# Reshaping a minibinder against ribosomal protein bS20

The target was bacterial small ribosomal subunit protein bS20, with this sequence: MAHHKSAIKRLKTNEKSRVRNHSAKSRCRTLEKNLRAAVQSGKKNEAETQLQVVQKALDQARSHGILKAETVSRKKGRLMKLVNQLTA

The starting minibinder had this sequence: GPMSREDLEELKRLGREAIEVGEEAEKSDKAEARARLRRIRRDVREFRGLAGHPLARDLIEDVIDELLDGDSDDVREYHAEALENARLE

Structure prediction before any mutation:
């Protein structure tokens, strides 16, 4: 009985973590999409503002173990390049 | 301007192949899948149809890099967005 209850508790804890991780990844994706929209519109000042927001969200996801450090580093590098390619 | 029809079909093919390889790897041989994904990444980097399409390039490179990291949650959305941007640019 104790082993069964421990397995049930672990399954519920894993599901809560899965939902939380999905929500954090979804927020990062939404912010990335907002940044790409600013880039598409050619709005460099807006894109620079959105880049700061995206970088913070990506760093938070890395800090919480939701995204791998290498993944965050590559995403930040590519997004920064997109913004830097805009003309003022 | 918008990507040509031929180049759009190649972008569809590259992303579809990458996603299929990555999803198959979740069930089977990760080493072979990673080797195939690295070859697709090279094909994307050499794909001249992405010249002038930096948003589409960013998105398709994200698809492949996330699959190489073992994360397939958002790749279909990134691929669809890459195609949308290629049609608009």
């Amino acid at each position: 009985m104790a082993h069964h209850k421990s397995a049930i508790k672990r399954l519920k804890t894993n599901e809560k973590s899965r939902v939380r991780n999905h929500s954090a990844k979804s927020r990062c994706r939404t912010l990335e999409k907002n940044l790409r929209a600013a880039v598409q519109s050619g709005k460099k000042n807006e894109a620079e503002t959105q880049l700061q927001v995206v970088q913070k969200a990506l760093d938070q996801a890395r800090s919480h173990g939701i995204l791998k450090a290498e993944t965050v580093s590559r995403k930040k590098g590519r997004l920064m390049k997109l913004v830097n390619q805009l003309t003022a | 301007g918008p990507m040509s029809r031929e180049d759009l079909e190649e972008l569809k093919r590259l992303g579809r192949e990458a996603i299929e390889v990555g999803e198959e790897a979740e069930k089977s041989d990760k080493a072979e899948a990673r080797a195939r994904l690295r070859r697709i990444r090279r094909d994307v980097r050499e794909f001249r149809g992405l010249a002038g399409h930096p948003l589409a390039r960013d998105l398709i490179e994200d698809v492949i890099d996330e699959l190489l990291d073992g994360d397939s949650d958002d790749v279909r959305e990134y691929h669809a967005e890459a195609l949308e941007n290629a049609r608009l640019e």

All structures and binding outcomes described here were predicted by computation, and none was measured.

## The binder's C-terminus

For the E89D variant, predicted affinity held steady relative to the starting design, which remained the parent, meaning the best design so far. E89, the binder's terminal residue, only grazed target Q40, and the shorter aspartate made no lasting contact. There was apparently little to lose here.

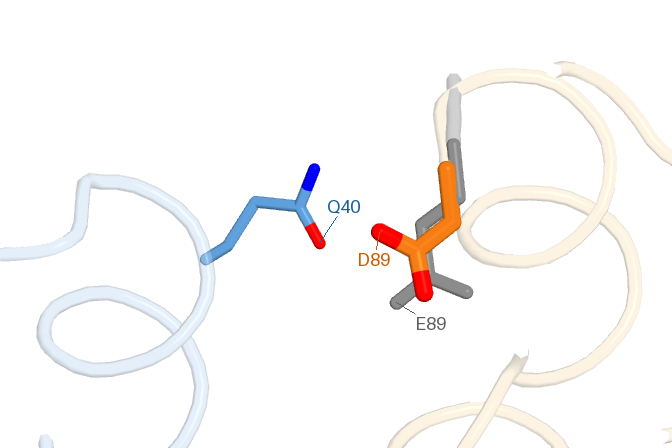
E89D is shown near target Q40, with the old side chain in gray, the new one in orange and the target's residues in blue. Here and below, any dashes link polar atoms that lie close in one sampled model; the text counts only contacts that most of the models share.

It seemed that E89Q, when placed in the parent, was inconsequential for predicted binding, and it was not kept. Glutamine brushed target Q40 just as glutamate had. Together, these variants suggested that neither the length nor the charge of this side chain mattered much.

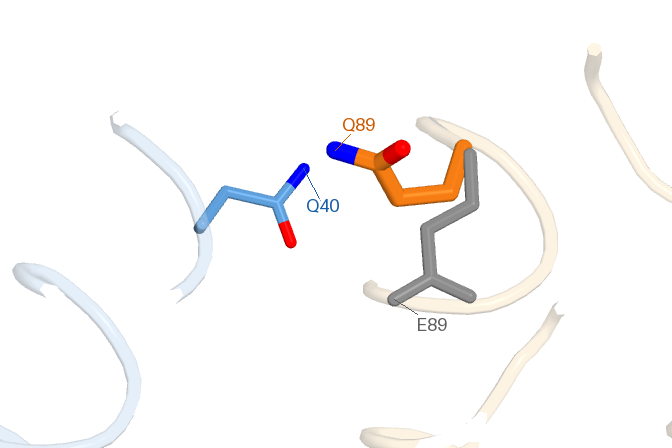
E89Q is shown with target Q40.

## Along helix 3

In the model, L59K appeared to leave the binder far worse at binding the target, and it was discarded. L59, on the binder's third helix, had packed against target R36, whereas the variant could not be placed on the target with confidence. Arginine offers a hydrocarbon stem for packing but ends in a positive charge, so a lysine beside it may have traded a nonpolar contact for repulsion.

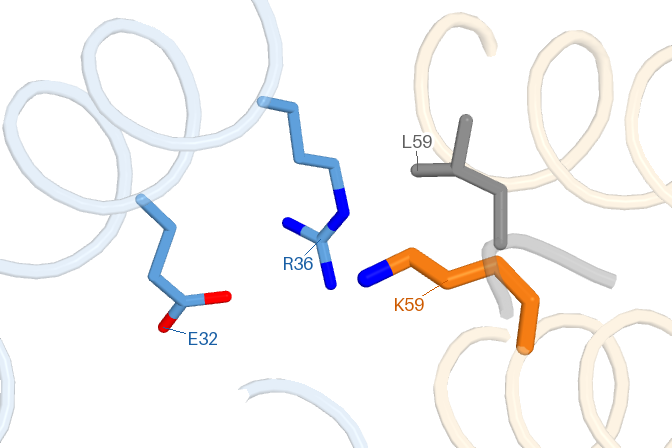
L59K is shown with target E32 and R36.

The paired changes D58F and D62F seemed to hurt predicted binding severely, and neither was kept. Binder D58 had formed salt bridges with target R36 and R78 and packed against R78 and L82. Binder D62 had paired with target K75 and R78, despite lying near the like-charged E32. No reliable complex emerged with the phenylalanines. Lost charge pairing or added bulk could have been responsible, and the damage could not be assigned to either position.

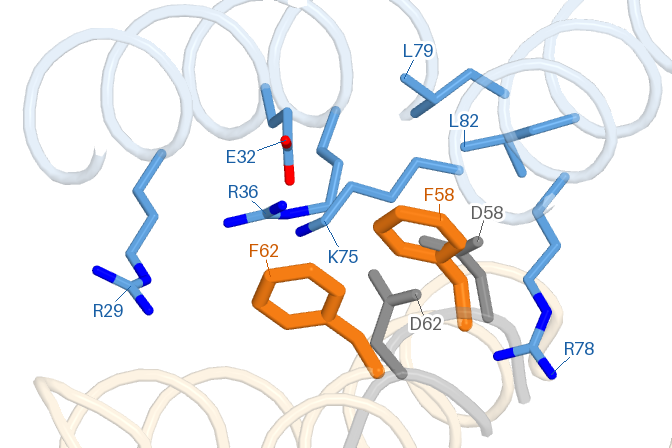
D58F and D62F are shown with target R29, E32, R36, K75, R78, L79 and L82.

For the D65E variant, computed affinity stayed about level, so the parent stood. D65, further along helix 3, had packed against target R74 and formed salt bridges with R74 and R78. The longer glutamate kept only the packing. A salt bridge on a protein surface competes with water, which may explain why these could disappear at little cost.

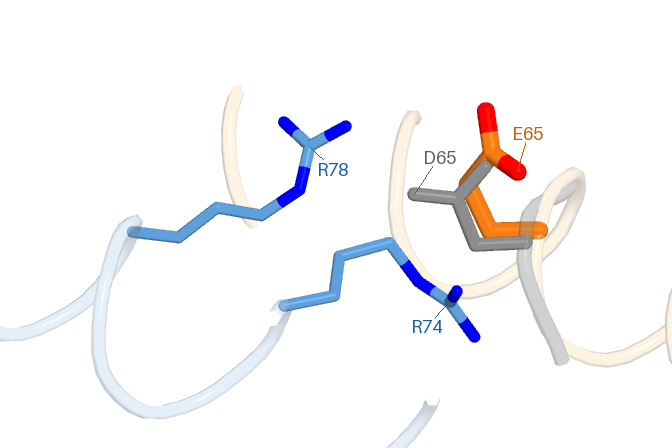
D65E is shown with target R74 and R78.

Placed in the parent, D69L proved favorable to predicted binding, and this variant became the new parent. At the end of helix 3, D69 had made a hydrogen bond to target T71 and a salt bridge with R74, but it also sat close to the target's negatively charged E70. Leucine gave up those side-chain bonds, kept a backbone hydrogen bond to target K68 and packed against T71. Relief from repulsion, together with the nonpolar contact, probably outweighed what was lost.

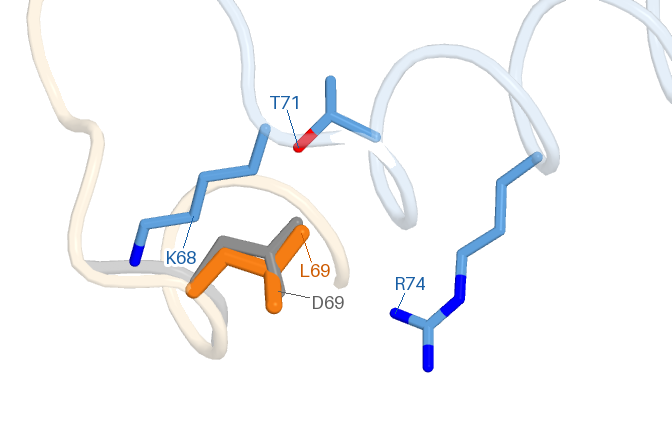
D69L is shown with target K68, T71 and R74.

## Helices 3 and 4

In the model, E61R combined with L83F left the binder much worse at binding, and the pair was dropped. E61 on helix 3 had only skimmed target R78, while L83 on helix 4 had no consistent target contact. The variant's placement on the target was uncertain. An arginine near R78 could be repelled, and phenylalanine could disturb the binder's own packing, but the two effects were not separated.

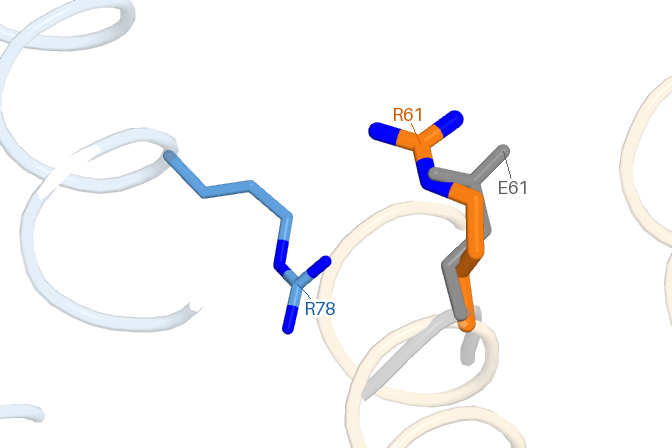
E61R is shown with target R78.

E77M seemed to hurt predicted binding and was not carried forward. E77, on the binder's helix 4, had both packed against target R29 and formed a salt bridge with it. Methionine preserved only the packing. Elsewhere, binder L69 gained contact with target E70, while binder E81 lost its packing against target K33. The result suggested that a negative charge was useful opposite R29.

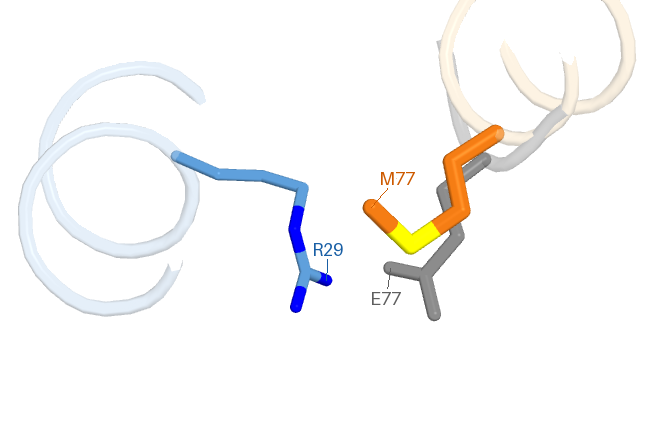
E77M is shown with target R29.

## Around target R36

For the L59W variant, predicted affinity declined sharply, and the parent kept its leucine. Where L59 had rested against target R36, tryptophan yielded no dependable arrangement of the two proteins. Hydrophobic character alone was apparently insufficient, perhaps because the large, rigid ring did not fit.

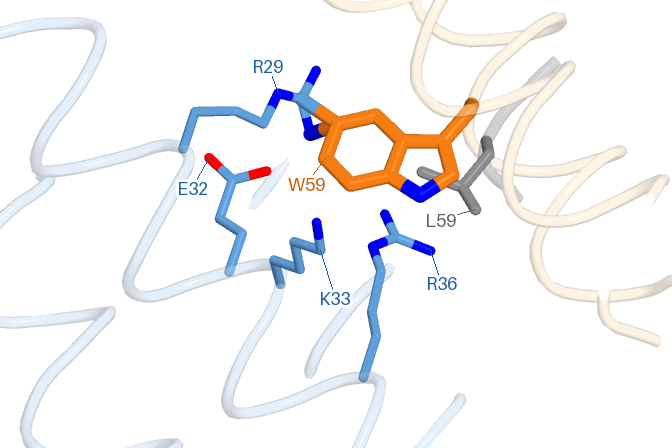
L59W is shown with target R29, E32, K33 and R36.

L59E, when placed in the parent, seemed strongly unfavorable to modelled binding and was also set aside. Glutamate could in principle pair with target R36, yet no convincing complex replaced the one in which leucine packed there. With either charge and a large ring all faring poorly, position 59 appeared to need a nonpolar side chain of modest size.

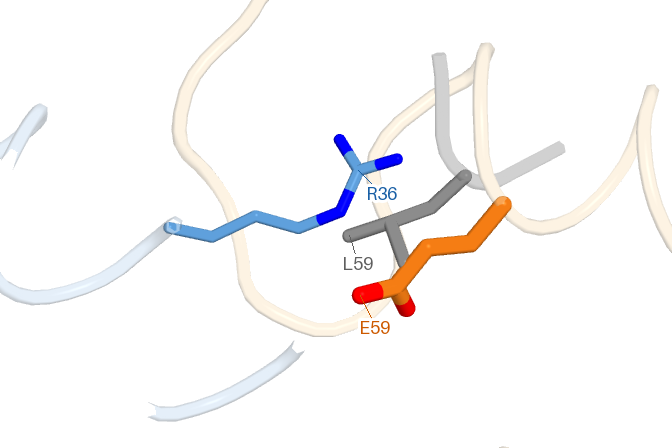
L59E is shown with target R36.

In the model, L55R made the binder far worse at binding, so it was rejected. L55, on helix 3, had nestled among target R36, V39, Q40 and L82, and the variant had no trustworthy docking position. V39 and L82 offer a nonpolar surface well suited to leucine. Arginine probably matched it poorly, while also bringing positive charge close to R36.

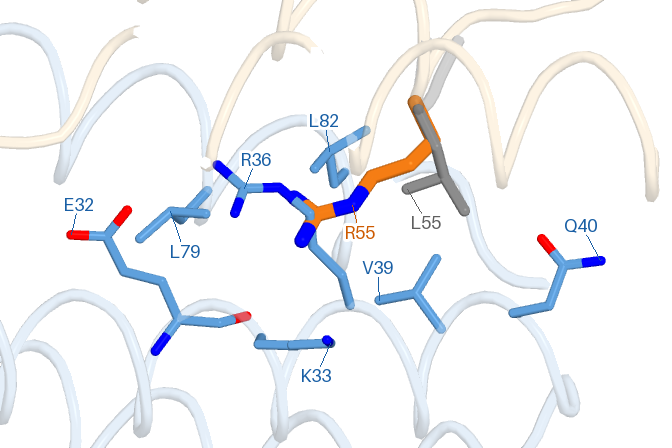
The L55R variant is laid onto the earlier design's pose, with target E32, K33, R36, V39, Q40, L79 and L82.

D58S seemed to help predicted binding greatly, and this variant became the parent. In the outgoing parent, D58 had a salt bridge with target R36 and packed against R78 and L82. Serine retained only the L82 contact. Elsewhere, binder E61 gained packing against target R78, and binder L69 against target E70. Binder D71 exchanged its salt bridge with target K25 for packing against K68.

These contacts did not fully explain so large a gain. A small, neutral side chain may have sat more comfortably beside the nonpolar L82 and let the helix settle. That reading also fitted the earlier result with a bulky phenylalanine here, although D62 had changed in that variant too.

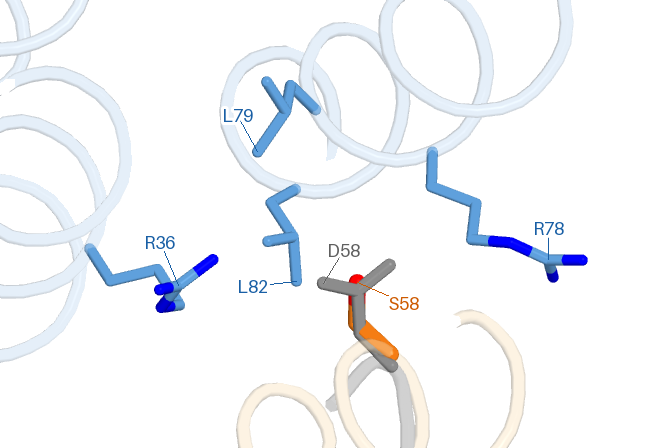
D58S is shown with target R36, R78, L79 and L82.

## The loop and neighboring helix 3

For the variant combining L59V and D74H, predicted affinity improved, and both changes entered the parent. Valine packed against target R36 as leucine had, consistent with a preference for modest nonpolar side chains. In the binder's loop between helices 3 and 4, D74 had packed against and formed a salt bridge with target R29. Histidine lost that bridge but hydrogen-bonded to the backbone of target H22 and S26, and packed against H22, K25, S26 and R29.

Nearby, binder D71 regained its salt bridge with target K25 while losing contact with K68 and T71, and binder D73 gained packing against K25. The histidine's broader footprint was a plausible source of the improvement, but neither change was tested alone.

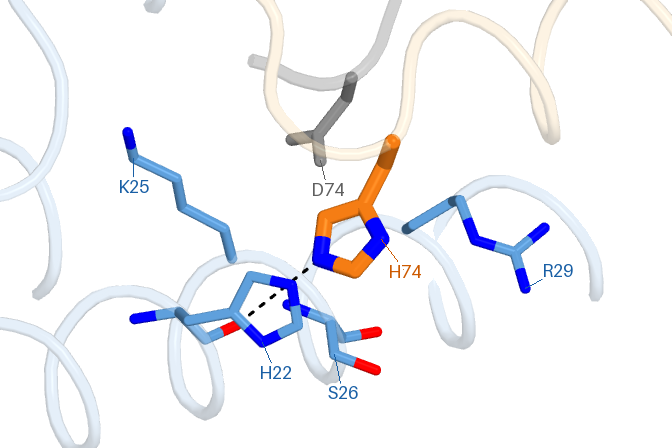
D74H is shown with target H22, K25, S26 and R29.

It seemed that G70D was highly unfavorable to predicted binding, and the parent kept its glycine. Binder G70 had no persistent target contact, so lost contacts could not explain why the variant had no well-defined complex. Glycine can adopt backbone angles that other residues find costly, and it may have allowed the turn that positioned this loop.

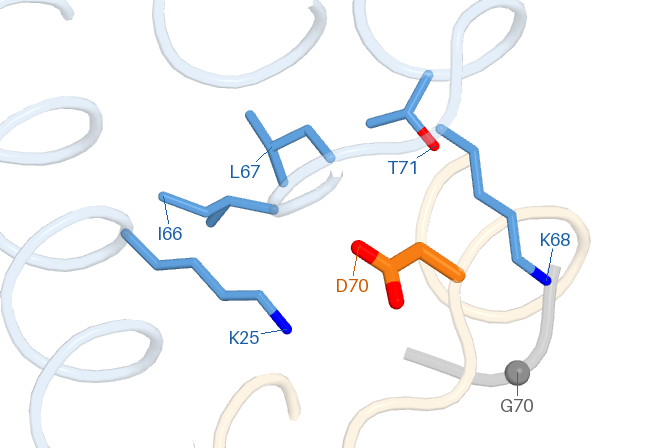
The G70D variant is laid onto the earlier design's pose, with target K25, I66, L67, K68 and T71.

In the model, E66Q left the binder better at binding, and it was adopted into the parent. E66, on helix 3, had packed against target K75 and formed a salt bridge with it, whereas glutamine made only glancing contact. Binder E61 also lost its packing against target R78. The contacts did not account for the gain, though removing a charge from a stretch crowded with the binder's acidic residues may have eased repulsion among them.

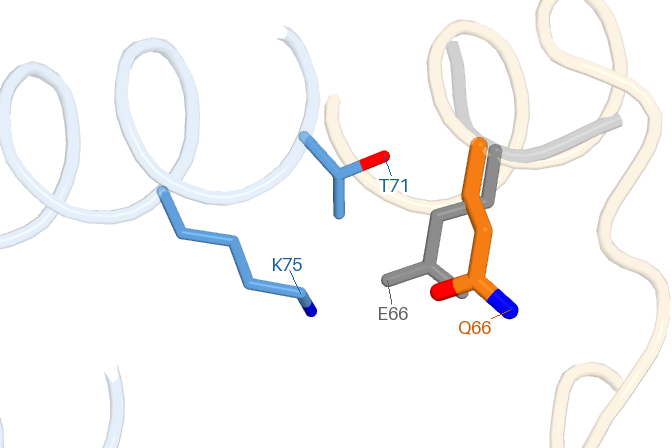
E66Q is shown with target T71 and K75.

D65Y seemed to hurt predicted binding and was not retained. Tyrosine packed against target E70 and R74 but lacked the aspartate's salt bridges with R74 and R78. A close approach between the like charges of binder R41 and target R74 also disappeared. Because D65E had lost the same bridges with little effect, the decline more likely reflected the ring's bulk or the complete removal of negative charge.

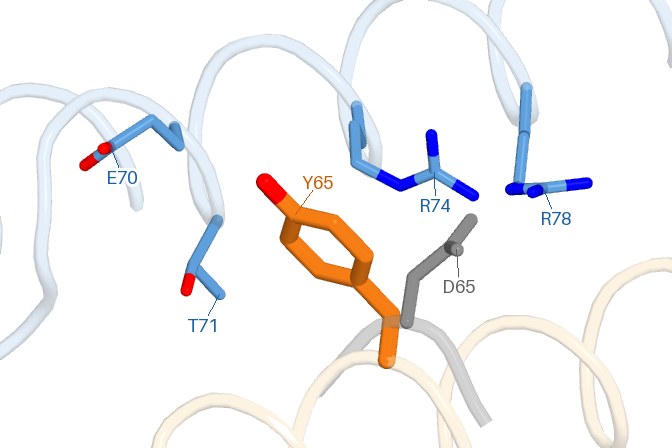
D65Y is shown with target E70, T71, R74 and R78.

## The resulting interface

The best design carried D58S, L59V, E66Q, D69L and D74H. It was predicted to bind far better than the starting design, with a confidently modelled interface.

Its sequence was: GPMSREDLEELKRLGREAIEVGEEAEKSDKAEARARLRRIRRDVREFRGLAGHPLARSVIEDVIDQLLLGDSDHVREYHAEALENARLE

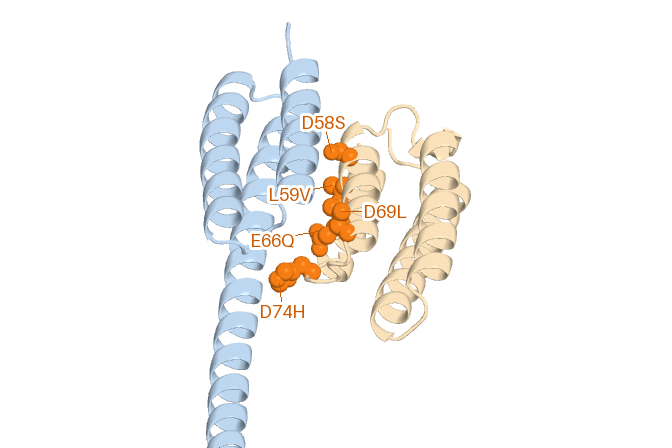
The whole final complex is shown with the target in pale blue, the binder in pale orange and the side chains that differ from the start as orange spheres.

## What bS20 favored in a binder

The predictions favored nonpolar side chains of modest size along helix 3: leucine at binder position 55 against target V39 and L82, leucine or valine at 59 against R36, and leucine at 69 beside E70 and T71. They preferred a small, neutral serine at 58 and glutamine at 66. In the loop, they favored keeping G70, and histidine at 74 offered packing and hydrogen bonds around target H22 and S26, though it was only assessed together with L59V.

Negative charge suited selected sites on this largely basic surface. The predictions supported an acidic residue at binder position 65, near target R74, and glutamate at 77, opposite R29. The best design also paired binder E61 with target R78, D62 with K75 and R78, D71 and D73 with K25, and E81 with R36, while binder Y78 hydrogen-bonded to target E32 and K75. None of those positions was tested in isolation.

The predictions argued against arginine at 55, either charge at 59, large rings at 59 or 65, and aspartate at 69 next to target E70. Position 89 mattered little. Above all, they did not favor keeping every salt bridge, since each improved variant gave one up at a changed position.